The target is a bacterial cytoplasmic protein, or possibly one domain of it, and the binder is a 124-residue nanobody.

Target sequence: MQNSVKAAHRFCGDNKESLKEDSLCGCFYCLEIFHPSEIEEWIDSNESTALCPYCEIDSIIGQSSGFPITKEFLSEMNKYWF

Starting nanobody: QVQLVESGGGLVQAGGSLKVSCAASGRTSDIRLMAWFRQAPGKEREFVSGITRGGITKYADSVKGRFTISRDNTKNTVSLQMDSLKPEDTAVYYCAAARSAARKWYDEEYYNYWGQGTQVTVSS

In silico complex, binder last:
């Protein structure tokens, strides 16, 4: 679990292209799970990293990461990273 | 890249108030988290408070209810209003900035930029 939680973190950066192909993503700060089309704001110099539309933290991971987009997994990420 | 300059430190009596400010310049568009750390003599540097570009805040337990962090996005300035000061608040206060807020805010390793610090001294 802790290794998975650590490994999943890198998928919250530079994720615009992978999120385009996803139908599900979630935020490990506020724990909202939603469709990537709800993302309105992108950051970094190439606008490549998603901001959560609910809390504005850059903590979105998508299903293409290979990690479960569930309240349980996102909560474990929250406990470790926040 | 980014330069951080603190100001507003000084000497104050216990129970008093002081405001420290941090101005960011350079490539500030990528900064998502700004924070204050402090280091008392002989101690390790510790997290005090942080604020995201969107206004989400976090405080160390030792300062909750006494310190208020605020941010001016148009000036890229973060301020820390310190009320009800105690001698144990005496420290050098450092401004820090990170490109990501999706990390342990209390862990100084994740901050990309640091100011030189401003001294706050609280006399009894």
């Amino acid at each position: 679990m802790q290794n998975s939680v650590k490994a999943a973190h890198r998928f919250c950066g530079d994720n615009k292209e992978s999120l385009k192909e996803d139908s599900l993503c979630g935020c490990f700060y506020c724990l909202e799970i939603f469709h990537p089309s709800e993302i309105e704001e992108w950051i970094d110099s190439n606008e490549s990293t998603a901001l959560c539309p609910y809390c504005e933290i850059d903590s979105i991971i998508g299903q293409s990461s290979g990690f479960p987009i569930t309240k349980e997994f996102l909560s474990e990420m929250n406990k470790y990273w926040f | 890249q980014v330069q951080l300059v603190e100001s507003g430190g000084g000497l104050v009596q216990a129970g008093g108030s002081l405001k420290v400010s941090c101005a960011a310049s350079g490539r500030t568009s990528d900064i998502r988290l700004m924070a204050w750390f402090r280091q008392a003599p002989g101690k390790e540097r510790e997290f005090v408070s942080g604020i995201t570009r969107g206004g989400i805040t976090k405080y160390a337990d030792s300062v909750k209810g006494r310190f208020t962090i605020s941010r001016d996005n148009t000036k890229n300035t973060v301020s820390l209003q310190m009320d009800s000061l105690k001698p144990e608040d005496t420290a050098v206060y450092y401004c820090a900035a990170a490109r990501s807020a999706a990390r342990k805010w209390y862990d100084e390793e994740y901050y990309n930029y640091w100011g030189q610090g401003t001294q706050v001294t609280v006399s009894s």

The site combines the target's helical residues H9, C12, Y80 and W81 with loops carrying hydrophobic side chains (F28, Y29, I43, L51, I57, F82) and acidic ones (E41, D44, E56, D58). Numbering runs sequentially along each chain, without an antibody scheme. All structures and binding effects here come from computation, not measurement. Each round mutates the baseline, the best nanobody so far.

## Round 1: G54A and I56V

In CDR2, G54 grazes target E56, while I56 rests against target Y29, C55 and I57. The double mutant is a poorer predicted binder. A54 meets E56 more fully, but V56 keeps only Y29. Lost hydrophobic contact may outweigh the gain, though neither mutation is tested alone.

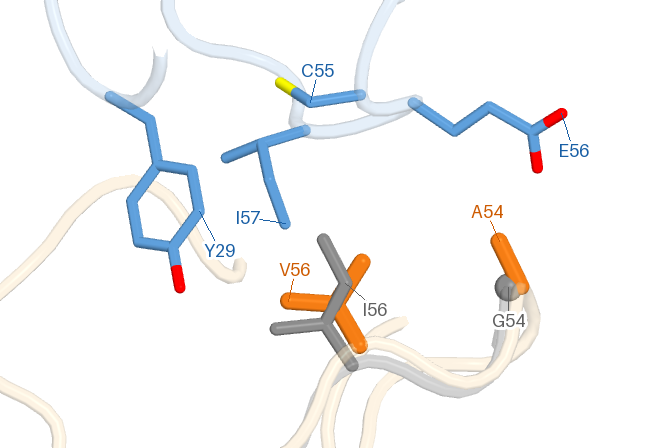
I56V and G54A beside target Y29, C55, E56 and I57, with old side chains gray, new ones orange and target residues blue. Here and below, any dashes link polar atoms that lie close in one sampled model; the discussion ignores those that don't recur across predictions.

## Round 2: I56Y and R103K

Tyrosine replaces I56 on the same patch, and lysine replaces CDR3's R103, which brushes target H9, W81 and F82. Predicted binding is much weaker. Y56 reaches only Y29, K103 skims H9 and W81, and binder K104 loses its backbone hydrogen bond to target W81. The ring may fit badly, but either mutation could contribute.

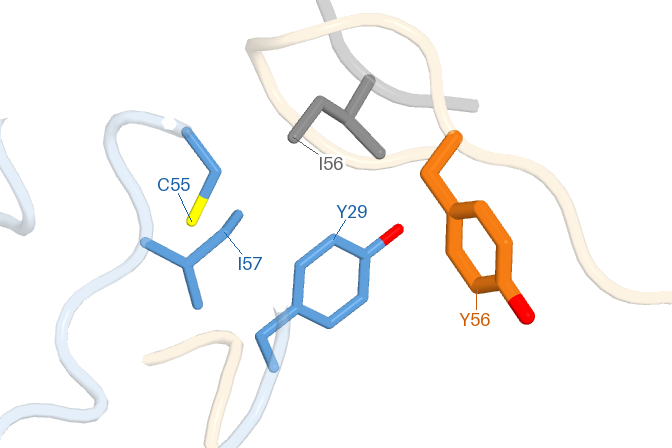
I56Y with target Y29, C55 and I57.

## Round 3: R99T and R103K

Two CDR3 arginines change: R99, in marginal contact with target D58, and R103, lightly touching target H9, W81 and F82. This pair scores above the baseline and is carried forward. T99 grazes I43, D44 and D58, while K103 settles against H9. That firmer contact may help, although the credit cannot be divided.

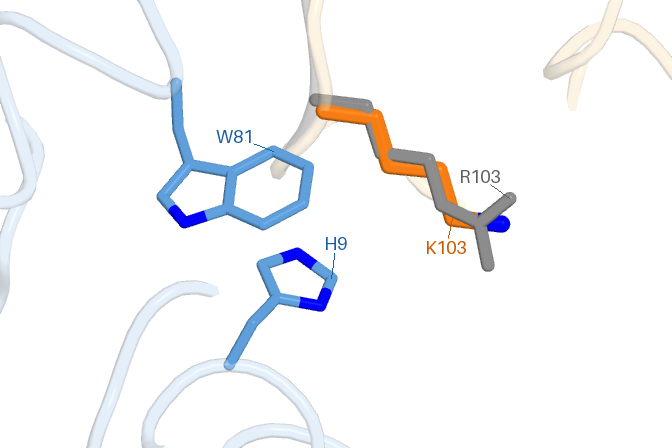
R103K with target H9 and W81.

## Round 4: I56F

Binder I56, now lying against target Y29 and I57, becomes phenylalanine. The variant is predicted to bind far more weakly, and it cannot be placed reliably on the target. Together with the tyrosine variant, this suggests that the patch accommodates rings poorly.

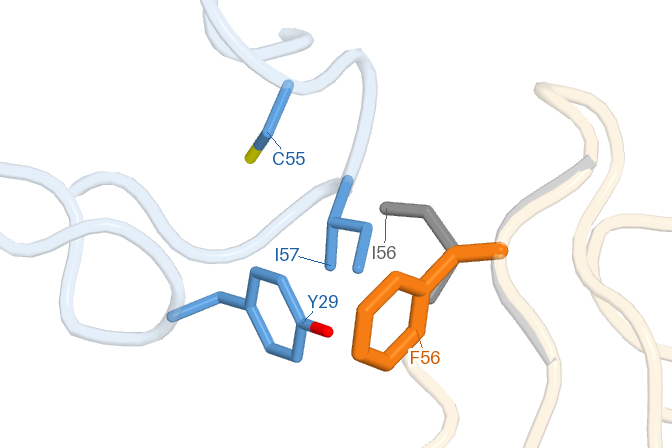
I56F laid onto the baseline pose, near target Y29, C55 and I57.

## Round 5: K104F

In CDR3, K104 lies along target Y80 and W81, hydrogen-bonding to Y80 and, backbone to backbone, to W81. With phenylalanine here, the design scores below the baseline. F104 preserves both W81 interactions but loses Y80. Lysine probably suits this spot because it offers both a greasy stem and a polar tip.

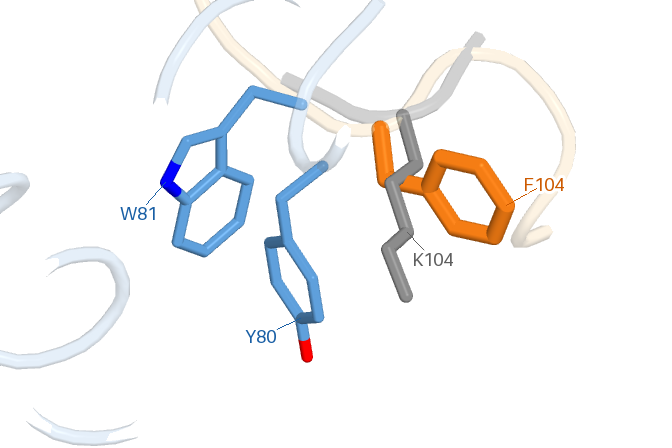
K104F with target Y80 and W81.

## Round 6: R32K and Y110P

R32 in CDR1 leans on target I43, and Y110 in CDR3 on target W81. Changing both gives a much poorer predicted binder, with no dependable binding arrangement. Proline removes an aromatic contact and may distort the loop, but its effect is entangled with the lysine's.

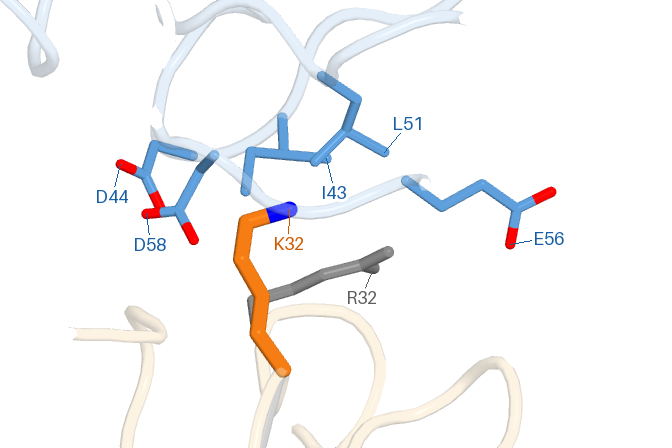
R32K laid onto the baseline pose, near target I43, D44, L51, E56 and D58.

## Round 7: A102K

CDR3's A102 nestles against target F28, D58 and S59, its backbone hydrogen-bonded to target H9. The lysine variant scores far below the baseline. K102 keeps that bond, contacts H9 and C12, and forms a salt bridge with D58, but leaves F28 and S59. Binder A101 gains contact with target I57 while losing its backbone hydrogen bond to D58. The space seems too tight for a long side chain, even one of favorable charge.

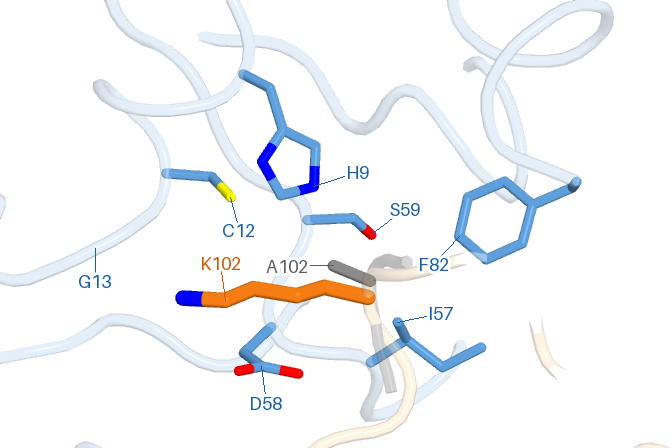
A102K with target H9, C12, D58 and S59.

## Round 8: I56M

Methionine takes the place of binder I56 against target Y29 and I57. Predicted binding becomes much weaker. Yet M56 touches Y29, C55 and I57, and binder A101 also reaches I57, so the contacts do not explain the result. Isoleucine's particular size and branched shape may matter more than hydrophobicity alone.

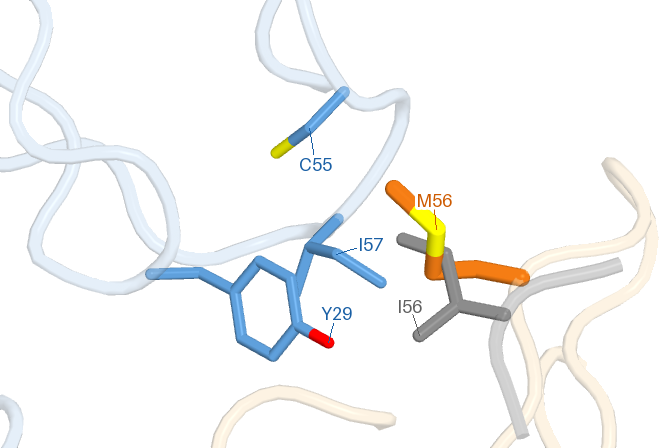
I56M with target Y29, C55 and I57.

## Round 9: A102H

Binder A102, tucked beside target F28, D58 and S59, becomes histidine. The result is a far poorer predicted binder. H102 retains the backbone bond to H9, touches H9, C12, D58 and S59, and hydrogen-bonds to both the side chain and backbone of D58. Like lysine, it loses F28, suggesting that extra polar bonds cannot compensate for a poor fit.

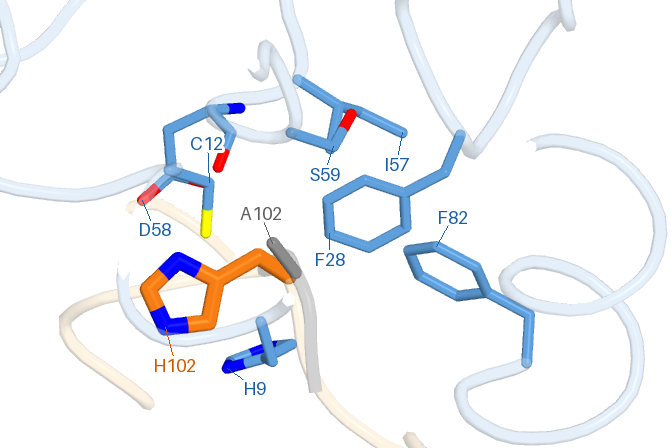
A102H with target H9, C12, F28, D58 and S59.

## Round 10: A102G and K103W

Glycine removes the A102 methyl group beside target F28, D58 and S59, while tryptophan replaces K103 against target H9. This design scores far below the baseline, and its placement is uncertain. A looser backbone, the missing methyl or the bulky ring could each be responsible.

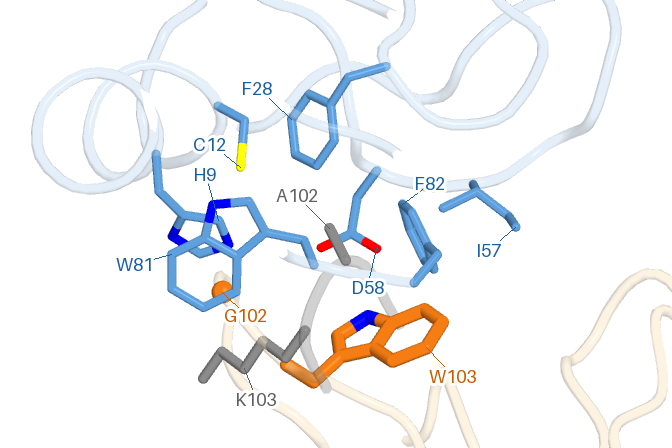
A102G and K103W laid onto the baseline pose, near target H9, F28, D58 and W81.

## Round 11: S100T

S100 in CDR3 hydrogen-bonds to target D58. With threonine, the nanobody is predicted to bind more weakly. The bond survives and binder A101 gains contact with target I57, so no lost interaction accounts for this. Perhaps the added methyl strains the loop.

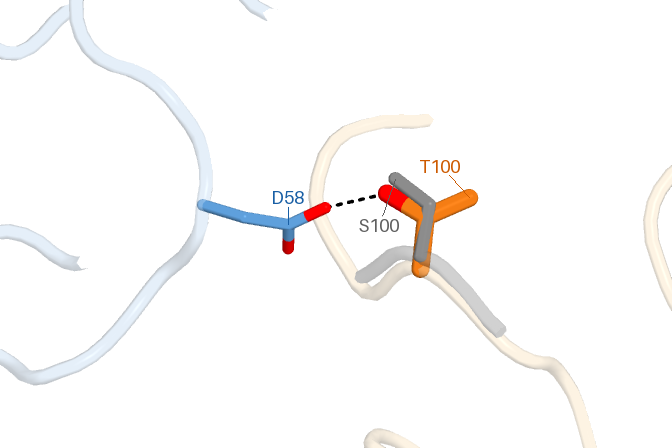
S100T with target D58.

## Round 12: T52M

CDR2's T52 sits against target I57. Methionine here makes predicted binding much weaker, and no convincing pose emerges. The longer side chain plausibly overfills a space suited to compact threonine.

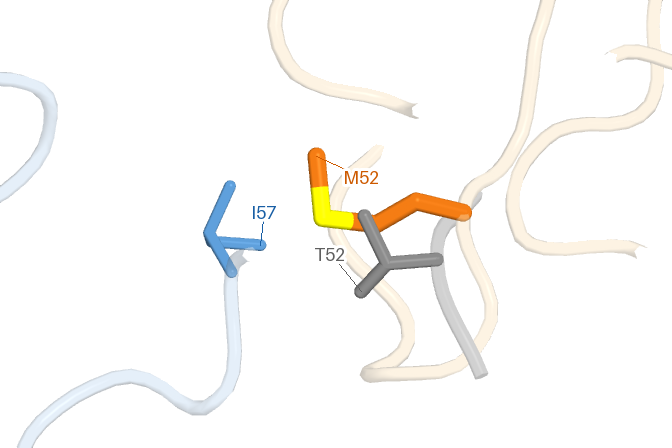
T52M laid onto the baseline pose, near target I57.

## Round 13: R32K and Y110R

Binder R32, touching target I43, again becomes lysine, while Y110, against target W81, becomes arginine. The pair scores well below the baseline, by a large margin. K32 contacts I43 and D58 and forms a salt bridge with D44, but R110 holds no stable target contact.

Elsewhere, binder A101 reaches target I57 and binder K104 bonds to the Y80 backbone. However, binder D30 sits close to the like-charged target D44, and binder K58 loses its hydrogen bond to the F82 backbone. Losing Y110 may be costly, but rounds 6 and 13 both also carry R32K.

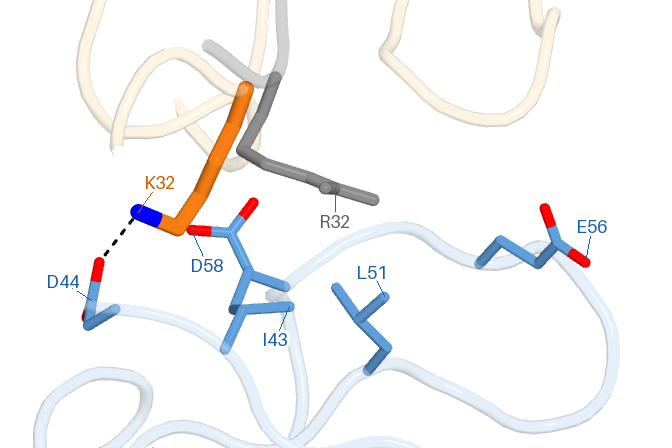
R32K with target I43, D44, L51, E56 and D58.

## Round 14: R32L

Leucine alone replaces binder R32 beside target I43. The variant is a better predicted binder and becomes the baseline. L32 contacts I43, L51 and D58, binder D30 rests against target D44, and binder R53 gains salt bridges with target E41 and E56. Despite the nearby acids, this spot apparently prefers a hydrophobic side chain, and removing the arginine may let R53 engage.

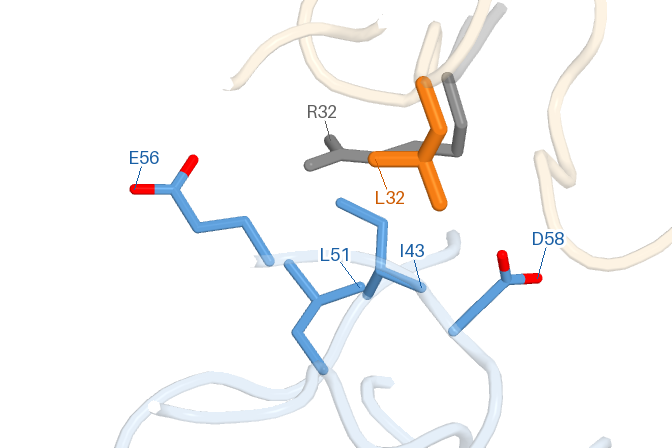
R32L with target I43, L51, E56 and D58.

## Round 15: T52D and K103M

Binder T52 touches target I57, and binder K103 touches target H9. Mutating both weakens predicted binding. D52 still meets I57, but M103 leaves H9 and only skims W81 and F82, while binder R53 loses its bridge to target E56. The lost H9 contact or an acid beside a hydrophobic residue could be at fault.

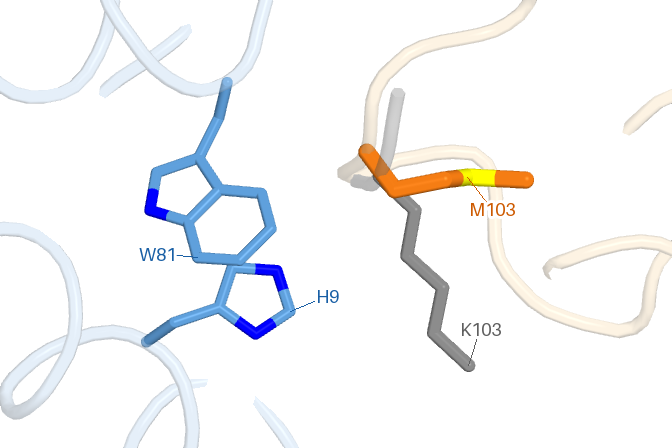
K103M with target H9 and W81.

## Round 16: R53K and S100N

R53 in CDR2 bridges target E41 and E56, and binder S100 hydrogen-bonds to target D58. The double mutant is predicted to bind far more weakly and has no trustworthy pose. Lysine may struggle to span both glutamates, and asparagine may crowd D58, but the effects cannot be separated.

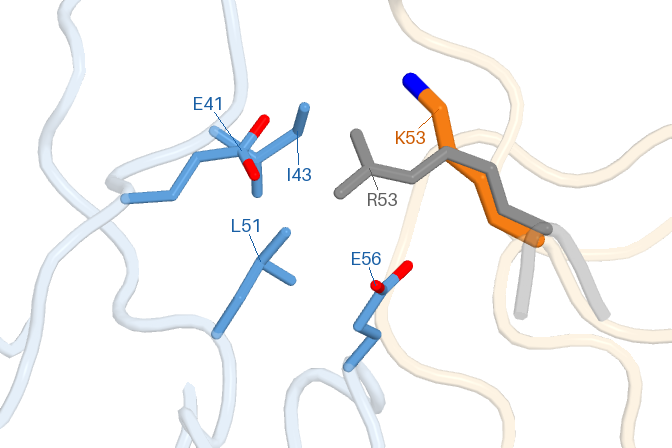
R53K laid onto the baseline pose, near target E41, I43, L51 and E56.

## What the predictions favor

The best design comes from round 14 and carries R32L, R99T and R103K. Its predicted binding is much stronger than the starting nanobody's, and its interface is modelled with confidence.

Final nanobody: QVQLVESGGGLVQAGGSLKVSCAASGRTSDILLMAWFRQAPGKEREFVSGITRGGITKYADSVKGRFTISRDNTKNTVSLQMDSLKPEDTAVYYCAAATSAAKKWYDEEYYNYWGQGTQVTVSS

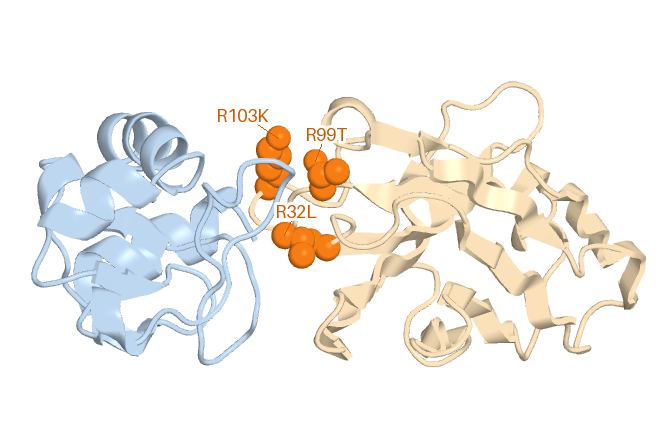
The final complex, with the target pale blue, the binder pale orange and side chains that differ from the start as orange spheres.

In CDR3, the predictions favor small residues around target D58: serine at 100 for its hydrogen bond, and alanine at 102, which fits against F28 while its backbone bonds to H9 and D58. Lysine at 104 serves target Y80 and W81. Lysine at 103, against H9, and threonine at 99 are supported as a pair.

In CDR1 and CDR2, the target's hydrophobic patches favor leucine at 32 for I43 and L51, compact threonine at 52 for I57, and isoleucine at 56 for Y29 and I57. Binder R53 pairs with target E41 and E56, and binder K58 bonds to the F82 backbone.

The predictions argue against enlarging binder positions 52, 100 or 102, replacing I56, or putting phenylalanine at 104, and more tentatively against removing Y110. On this target, a snug fit appears to matter more than an extra salt bridge or hydrogen bond.